The binder covers a mostly helical face of an ABM domain-containing protein from a Chloroflexia bacterium. A strip of valine, leucine and proline runs along this face, with charged side chains at its edges and a proline-rich loop beside it.

Target sequence: MAVAFVRDIPGVAPEVYDAIVAQMGLDEEPPVGLIVHAAGSFGENTWREIEVWDSREAWETFYRDRIVPAVVRVLVESVLDGPPPPEPEYMDVHDLIQ

Starting design, a 90-residue minibinder: SLKKLIKRLKKKLKKYKKRKDPTAKKLAKIFEKIIDELEDNDNKEEIQDFLEEYREEVKAIRIAYGISSSDEVYIQVFAAIVAAEKLLEQ

Predicted starting complex, target first:
Amino acid sequence: MAVAFVRDIPGVAPEVYDAIVAQMGLDEEPPVGLIVHAAGSFGENTWREIEVWDSREAWETFYRDRIVPAVVRVLVESVLDGPPPPEPEYMDVHDLIQ
Amino acid sequence: SLKKLIKRLKKKLKKYKKRKDPTAKKLAKIFEKIIDELEDNDNKEEIQDFLEEYREEVKAIRIAYGISSSDEVYIQVFAAIVAAEKLLEQ
Repeated sequence: MAVAFVRDIPGVAPEVYDAIVAQMGLDEEPPVGLIVHAAGSFGENTWREIEVWDSREAWETFYRDRIVPAVVRVLVESVLDGPPPPEPEYMDVHDLIQ
Repeated sequence: SLKKLIKRLKKKLKKYKKRKDPTAKKLAKIFEKIIDELEDNDNKEEIQDFLEEYREEVKAIRIAYGISSSDEVYIQVFAAIVAAEKLLEQ
């Protein structure tokens, strides 16, 4: 079942996001199971990401294998000092129009 | 510096030892092993080999035990390893 969710990440600047994405090598190895990824500044101090994936498992695999290493390499100090990220509130996708 | 990282990891270890949950128990055991290697080994290449091997072991444990995107053990251990690796490359 496809899933959708929102991630709100405080204190992430667009330049930091771009550096993290660059670490992932997406041109060489595209995300498996990604349907929609939209990311941008939200409000004054939050980075918002909107995610739609083929399955919860596809997202969690990509997060652990690709996102976490990239975030750690760019922001190791913040990861060591910060709380664990919250679990996403997953929504089952009933209808997807593209 | 490596000395500053070790001190910081020891502070985190102290916090994990105060927690009673299974995640903290795993973190404490793993952090002790990393700290011991960083303190006790004078050979930069041996430390780098340890960190590379341990990273692969942590990946294998993650596959066996969890699919949670917020796995604190995986995230924190990987961060400690990367922090050490960056310092050794200087």

Every structure and outcome here comes from computation, and no affinity has been measured. The binder lays its fourth helix along the strip, flanked by its first and third helices. Each replacement is made in the binder, and each trial is compared with the template, the best design up to that point.

## Trial 1: positions 72, 79 and 82

Glu72→Arg, Ala79→Ile and Val82→Ile all sit in helix 4. Glu72 rests on target Pro84, Ala79 on target Val72, Val79 and Leu80, and Val82 on target Val72 and Arg73. In this variant, the predicted interaction is greatly weakened. No reliable pose emerges, so crowding by the larger side chains is only a guess.

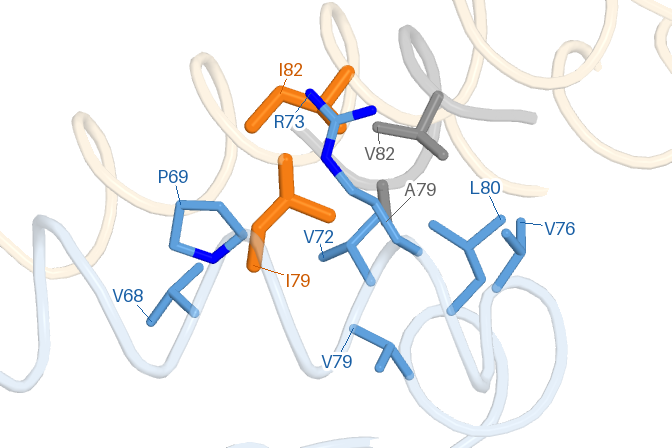
Ala79→Ile and Val82→Ile near target Val72, Arg73, Val79 and Leu80, with old side chains gray, new ones orange and target residues blue. In every panel, a dashed line is a polar contact in that particular model; the text follows the consensus of the predictions, so the two can differ.

## Trial 2: positions 12 and 75

Lys12→Phe changes a helix 1 residue that lies against target Leu80 and hydrogen-bonds to its backbone. Ile75→Leu changes a helix 4 contact with target Val68 and Pro85. Judged against the template, the pair confers much poorer predicted binding. The binder cannot be placed with confidence. Phenylalanine cannot make lysine's hydrogen bond, but either replacement could be responsible.

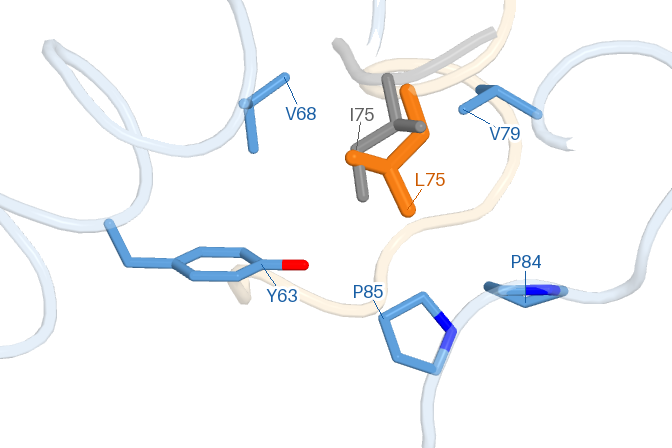
Ile75→Leu near target Val68 and Pro85.

## Trial 3: positions 50, 72, 75 and 79

Phe50→Lys, in helix 3, alters a residue with no stable target contact. Glu72→Pro, Ile75→Phe and Ala79→Ile alter those facing target Pro84, Val68 and Val72, respectively. So, variant versus template: the variant is predicted to bind far more weakly. With no dependable pose, disruption of the binder's fold and excess interface bulk both remain possible.

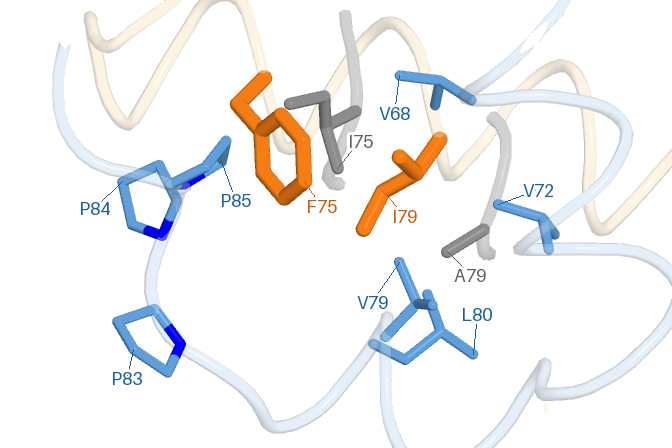
Ile75→Phe and Ala79→Ile near target Val68, Val72, Leu80 and Pro85.

## Trial 4: positions 8, 71 and 78

Arg8→Lys changes a helix 1 residue that pairs with target Glu77 and Asp81, bonds to the Glu77 backbone and touches Leu80. Asp71→Asn alters a loop residue without a lasting contact, and Phe78→Tyr a helix 4 ring on target Pro69. The predicted interaction is strengthened, and this becomes the template.

Lys8 keeps only the salt bridges, Asn71 stays unengaged, and Tyr78 reaches target Val72 as well as Pro69. Binder Val82 loses target Arg73. Broader coverage of the strip may help, though no replacement is tested alone.

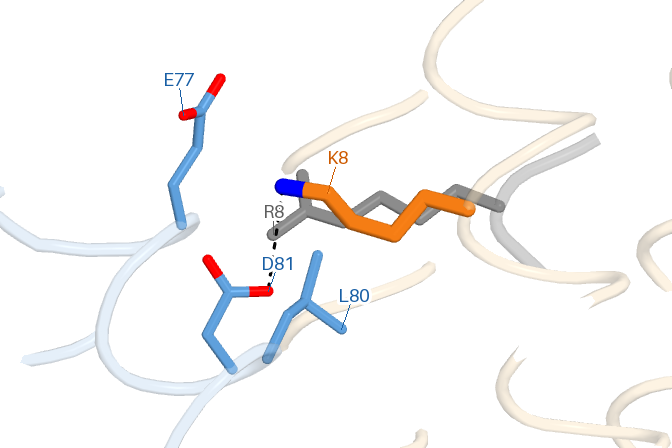
Arg8→Lys near target Glu77, Leu80 and Asp81.

## Trial 5: positions 62, 72, 76 and 83

Arg62→Lys changes a helix 3 residue lying against the like-charged target Arg64. In helix 4, Glu72→Asp shortens the side chain on target Pro84, Gln76→Leu replaces a hydrogen-bond donor to the target Val79 backbone, and Ala83→Asn alters a residue grazing target Val76 and Leu80. Together they confer greatly diminished binding in the model. No pose is trustworthy, although losing the glutamine's bond is one plausible cost.

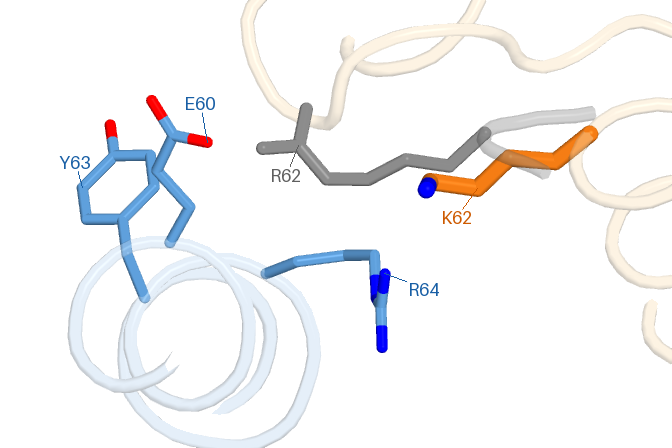
Arg62→Lys near target Tyr63 and Arg64.

## Trial 6: positions 62 and 70

Arg62→Glu reverses the charge beside target Arg64, while Ser70→Thr changes a loop residue that has no steady contact in this template. The variant is predicted to bind more tightly, and it becomes the template.

Neither new residue holds a contact. Instead, binder Lys59 pairs with target Asp65, and binder Ile63 settles against target Arg64. Relief of charge repulsion may let helix 3 sit better in this pose.

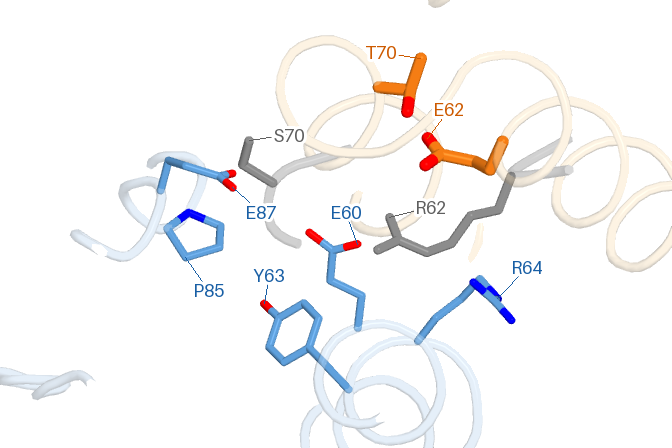
Arg62→Glu and Ser70→Thr near target Arg64, Pro85 and Glu87.

## Trial 7: positions 62, 72 and 76

Glu62→Arg restores arginine at a position now out of contact. Glu72→Pro and Gln76→Asp change the residues meeting target Pro84 and the Val79 backbone. The modelled interaction is much weakened.

The binder shifts, with Arg62 near target Arg64 and both Pro72 and Asp76 on target Pro84. Helix 1 gains packing on target Glu77, but the salt bridges from binder Lys8 to target Glu77 and binder Lys59 to target Asp65 break. Aspartate's side chain also cannot donate glutamine's hydrogen bond, which may add to the cost.

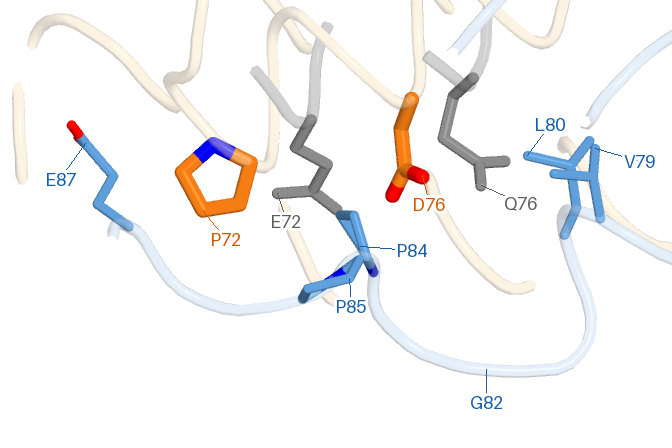
Gln76→Asp and Glu72→Pro near target Val79 and Pro84.

## Trial 8: positions 67, 71 and 76

In the loop before helix 4, Ile67→Lys changes an unengaged residue and Asn71→His one that skims target Glu87. Gln76→Glu replaces the donor to the target Val79 backbone. Against the template, these confer far poorer predicted binding.

In a shifted pose, His71 meets target Glu87, Glu76 lies on target Pro84, and Lys67 approaches target Arg64. That repulsion and the lost backbone bond could both contribute.

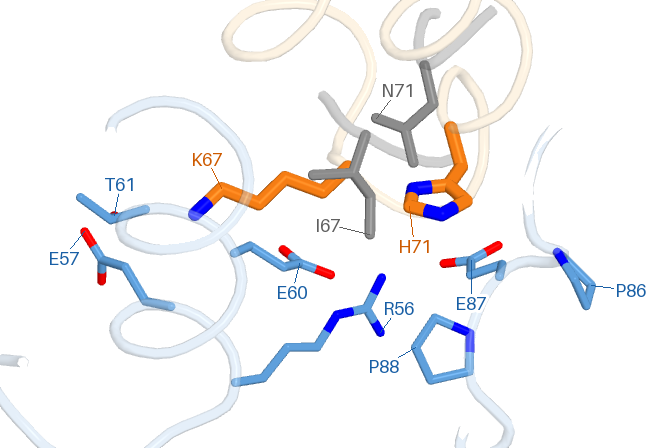
Ile67→Lys and Asn71→His near target Glu60, Glu87 and Pro88.

## Trial 9: positions 62 and 72

Glu62→Arg, at the unengaged helix 3 position, is paired with Glu72→Pro, over target Pro84. The variant is expected to bind more weakly than the template.

Pro72 touches target Pro84 and Glu87 and Arg62 holds no contact, but the pose moves and helix 3 loses target Arg64 and Asp65. The setback is smaller than in trial 7, which suggests that Gln76→Asp does additional harm there.

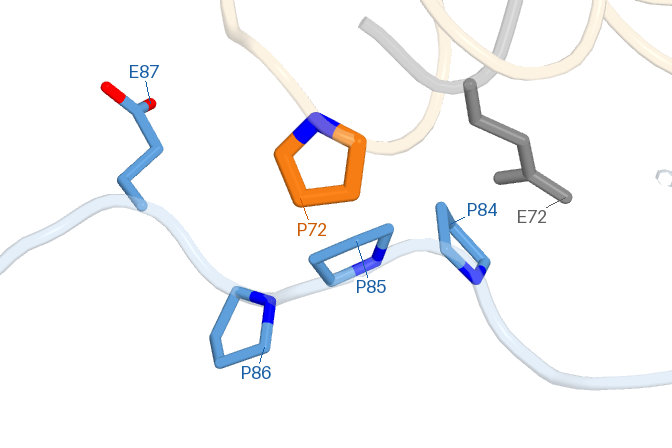
Glu72→Pro near target Pro84 and Glu87.

## Trial 10: positions 75 and 86

Ile75→Val trims a side chain now touching target Tyr63, Val68 and Pro85. Lys86→Ile replaces a helix 4 residue bonded to the target Arg73 backbone. In this variant, the computed interaction is weakened.

Val75 keeps only target Tyr63, while Ile86 lies on target Val72 and Arg73. The binder shifts, and the new packing apparently fails to repay lost contacts, including salt bridges to target Glu77 and Asp65.

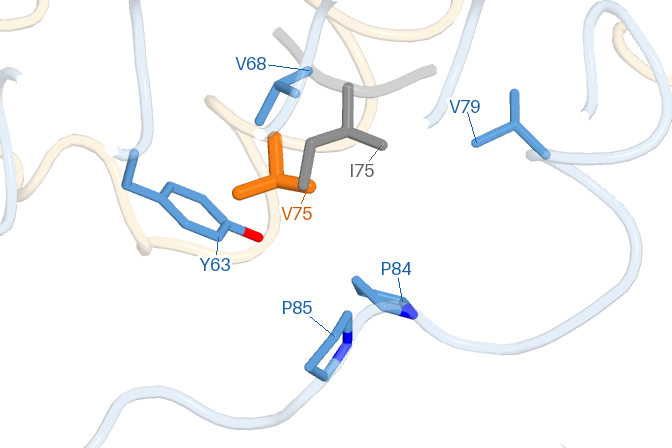
Ile75→Val near target Tyr63, Val68 and Pro85.

## Trial 11: positions 72, 76 and 86

Glu72→Pro alters the contact with target Pro84, while Gln76→Tyr and Lys86→Val replace the partners of the target Val79 and Arg73 backbones. The combination confers much diminished predicted binding.

As the pose moves, Pro72 adds target Glu87 and Val86 meets target Arg73 and Val76. Tyr76 spreads over target Leu80, Pro83 and Pro84 and bonds to the Gly82 backbone. Binder Tyr74 loses target Val68, so the gains may come at the expense of fit elsewhere.

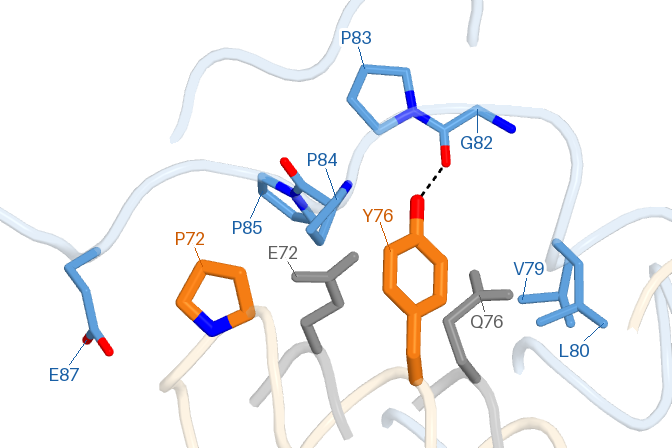
Gln76→Tyr and Glu72→Pro near target Leu80, Gly82, Pro83 and Pro84.

## Trial 12: positions 72, 75 and 79

Glu72→Val changes the residue on target Pro84, Ile75→Val the one on target Tyr63, Val68 and Pro85, and Ala79→Ser the one among target Val72, Val79 and Leu80. The variant is predicted to bind far more weakly. No convincing pose is found, though a hydroxyl plausibly suits that greasy site poorly.

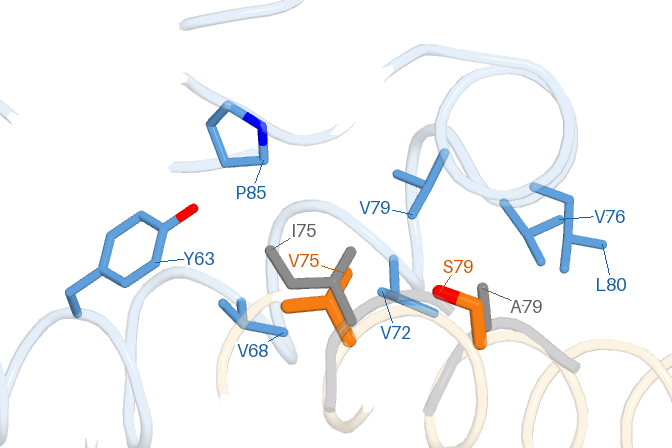
Ala79→Ser and Ile75→Val near target Val68, Val72, Val79 and Leu80.

## Trial 13: positions 76, 79 and 82

Gln76→Val removes the donor to the target Val79 backbone, while Ala79→Leu and Val82→Tyr enlarge residues facing target Val72. The predicted interaction is greatly weakened.

Val76 lies on target Pro84, Leu79 on target Val68 and Val79, and Tyr82 on target Val68, Pro69 and Val72. The added bulk may displace the helix, as binder Ile63 and Tyr74 both leave target Arg64.

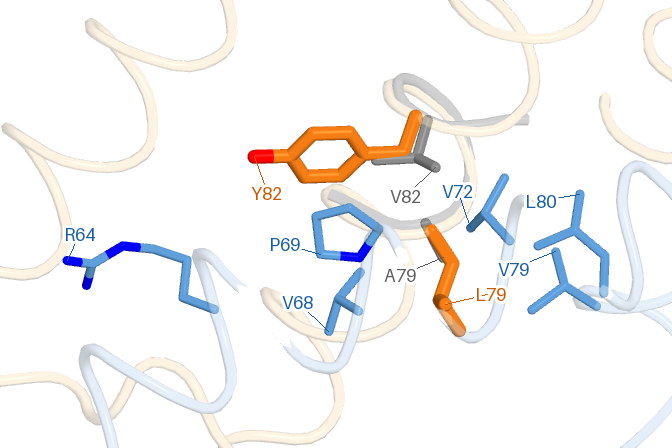
Ala79→Leu and Val82→Tyr near target Val68, Pro69 and Val72, with the old binder laid onto the new pose.

## Trial 14: positions 59, 63, 67 and 80

Lys59→Asp and Ile63→Trp change helix 3's partners for target Asp65 and Arg64. Ile67→Lys alters the unengaged loop residue, and Ala80→Tyr a helix 4 residue brushing target Leu80. They confer far poorer binding in the model.

Trp63 covers target Tyr63 and Arg64, and Lys67 stays free. Tyr80 meets target Leu80, but binder Lys12 stops packing there. Asp59 forfeits the salt bridge, and these losses may outweigh the aromatic contacts.

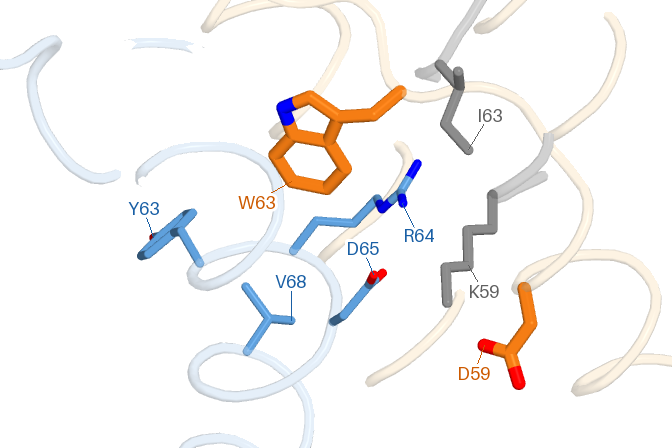
Ile63→Trp and Lys59→Asp near target Tyr63, Arg64 and Asp65.

## Trial 15: positions 62 and 79

Glu62→Arg, at the position out of contact, accompanies Ala79→Val, facing target Val72, Val79 and Leu80. So, variant versus template: predicted binding is far weaker.

Val79 of the binder keeps alanine's partners, but the pose shifts, Arg62 nears target Arg64, and helix 3 loses its hold. Even a little extra bulk at 79 may be costly, although the arginine clouds that reading.

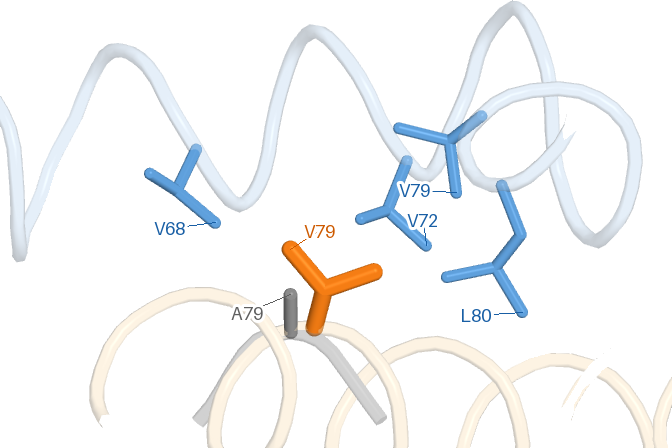
Ala79→Val near target Val72, Val79 and Leu80, with the old binder laid onto the new pose.

## Trial 16: positions 72, 75, 76 and 79

Glu72→Ile, Ile75→Trp, Gln76→Ile and Ala79→Ile remodel the part of helix 4 that meets target Pro84, Val68, the Val79 backbone and Leu80. The computed interaction is much weakened.

Ile72 keeps target Pro84 and Trp75 adds it, but Ile76 finds no partner and Ile79 loses target Val79. The binder moves and sheds salt bridges on both flanks, suggesting that shape matters more here than hydrophobic area.

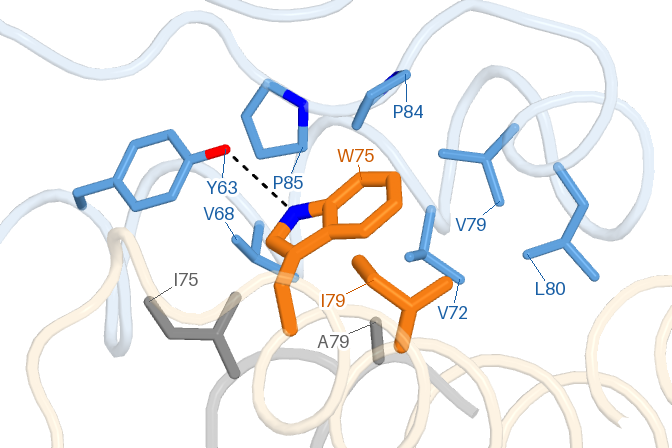
Ile75→Trp and Ala79→Ile near target Tyr63, Val68, Val72 and Pro84, with the old binder laid onto the new pose.

## Trial 17: positions 12, 67, 68 and 74

Lys12→Arg changes a partner of target Leu80. Ile67→Ala and Ser68→Val alter loop residues with little or no contact. Tyr74→Glu replaces a helix 4 ring that rests on target Arg64 and Val68 and bonds to the Arg64 backbone. These confer greatly diminished predicted binding. The pose is unresolved, leaving the missing ring a suspect only.

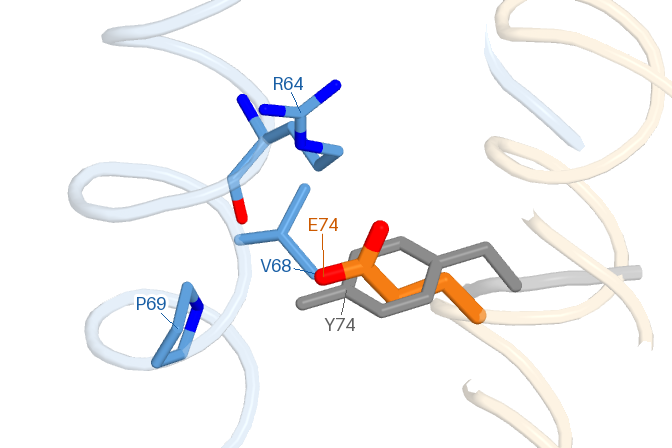
Tyr74→Glu near target Arg64 and Val68.

## Trial 18: positions 62, 75, 82 and 86

Glu62→Arg changes the unengaged helix 3 residue, and Ile75→Val the one on target Tyr63, Val68 and Pro85. Val82→Leu lengthens the contact with target Val72, and Lys86→Ile replaces the partner of the target Arg73 backbone. The variant is predicted to bind far more tightly, and it becomes the template.

In a shifted pose, Leu82 spans target Pro69 and Val72, and Ile86 covers target Val72, Arg73 and Val76. Val75 touches target Tyr63, Arg62 lies against target Arg64 despite their charges, and helix 1 packs on target Glu77. Only Glu62→Arg and Val82→Leu separate this from trial 10. Since the arginine also appears in weaker variants, leucine filling out the strip is the likelier explanation, but it is not isolated.

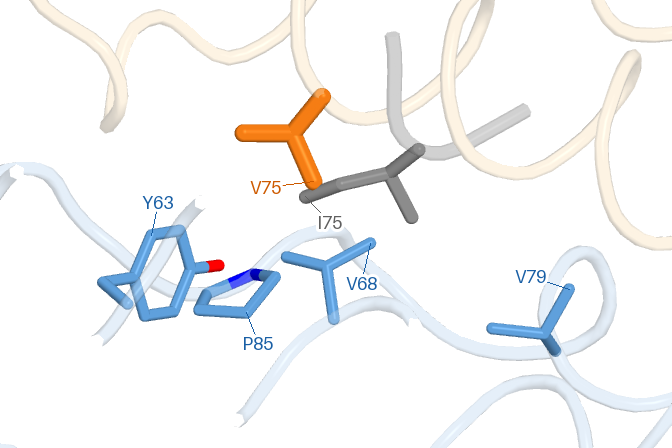
Ile75→Val near target Tyr63, Val68 and Pro85.

## Trial 19: positions 79 and 86

Ala79→Lys changes a residue now touching only target Val79, and Ile86→Leu the one on target Val72, Arg73 and Val76. The predicted interaction is greatly weakened.

Lys79 reaches target Val68, Val72, Val79 and Leu80, probably placing a charge in oily surroundings. Leu86 loses target Arg73, which may also count.

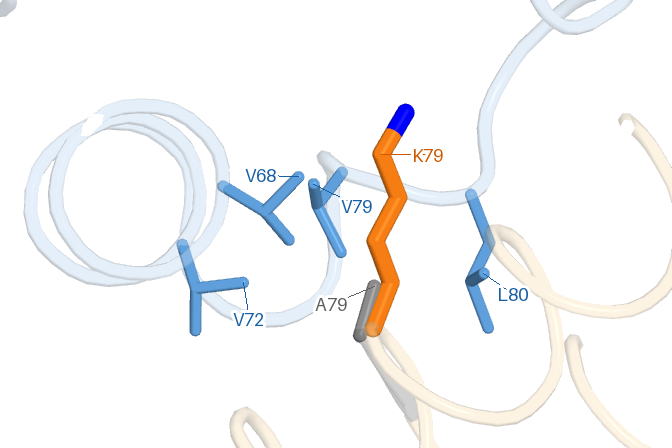
Ala79→Lys near target Val68, Val72, Val79 and Leu80.

## What the target wants

The best design comes from trial 18 and is predicted to bind far better than the start, with a confidently modelled interface. It carries Arg8→Lys, Ser70→Thr, Asp71→Asn, Ile75→Val, Phe78→Tyr, Val82→Leu and Lys86→Ile, with arginine restored at 62.

Final sequence: SLKKLIKKLKKKLKKYKKRKDPTAKKLAKIFEKIIDELEDNDNKEEIQDFLEEYREEVKAIRIAYGISSTNEVYVQVYAAILAAEILLEQ

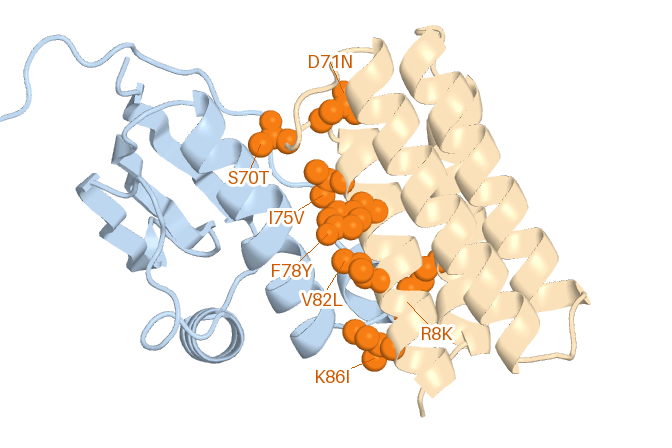
The final complex, with the target pale blue, the binder pale orange and side chains that differ from the start as orange spheres.

The predictions favor a helix fitted closely to the target's hydrophobic strip. Binder Leu82, Ile86 and Leu87 supply medium-sized aliphatic side chains over target Pro69, Val72 and Val76. Binder Tyr74 and Tyr78 lay rings on target Arg64, with Tyr78 also bonding to its backbone, and binder Val75 meets target Tyr63. On the flank, binder Lys8 and Lys12 suit target Leu80 and its neighbors, their carbon chains packing while their tips reach target Asp81 and the Gly82 backbone.

The predictions also favor keeping binder Ala79 small and nonpolar, and retaining binder Glu72 and Gln76 beside target Pro84. Every variant altering these positions scores worse, although always with other replacements present. The preferred charge at binder position 62 appears to depend on the pose. What the models argue against is bulk or charge at binder position 79, and large side chains that gain local contacts while unseating the rest of the binder.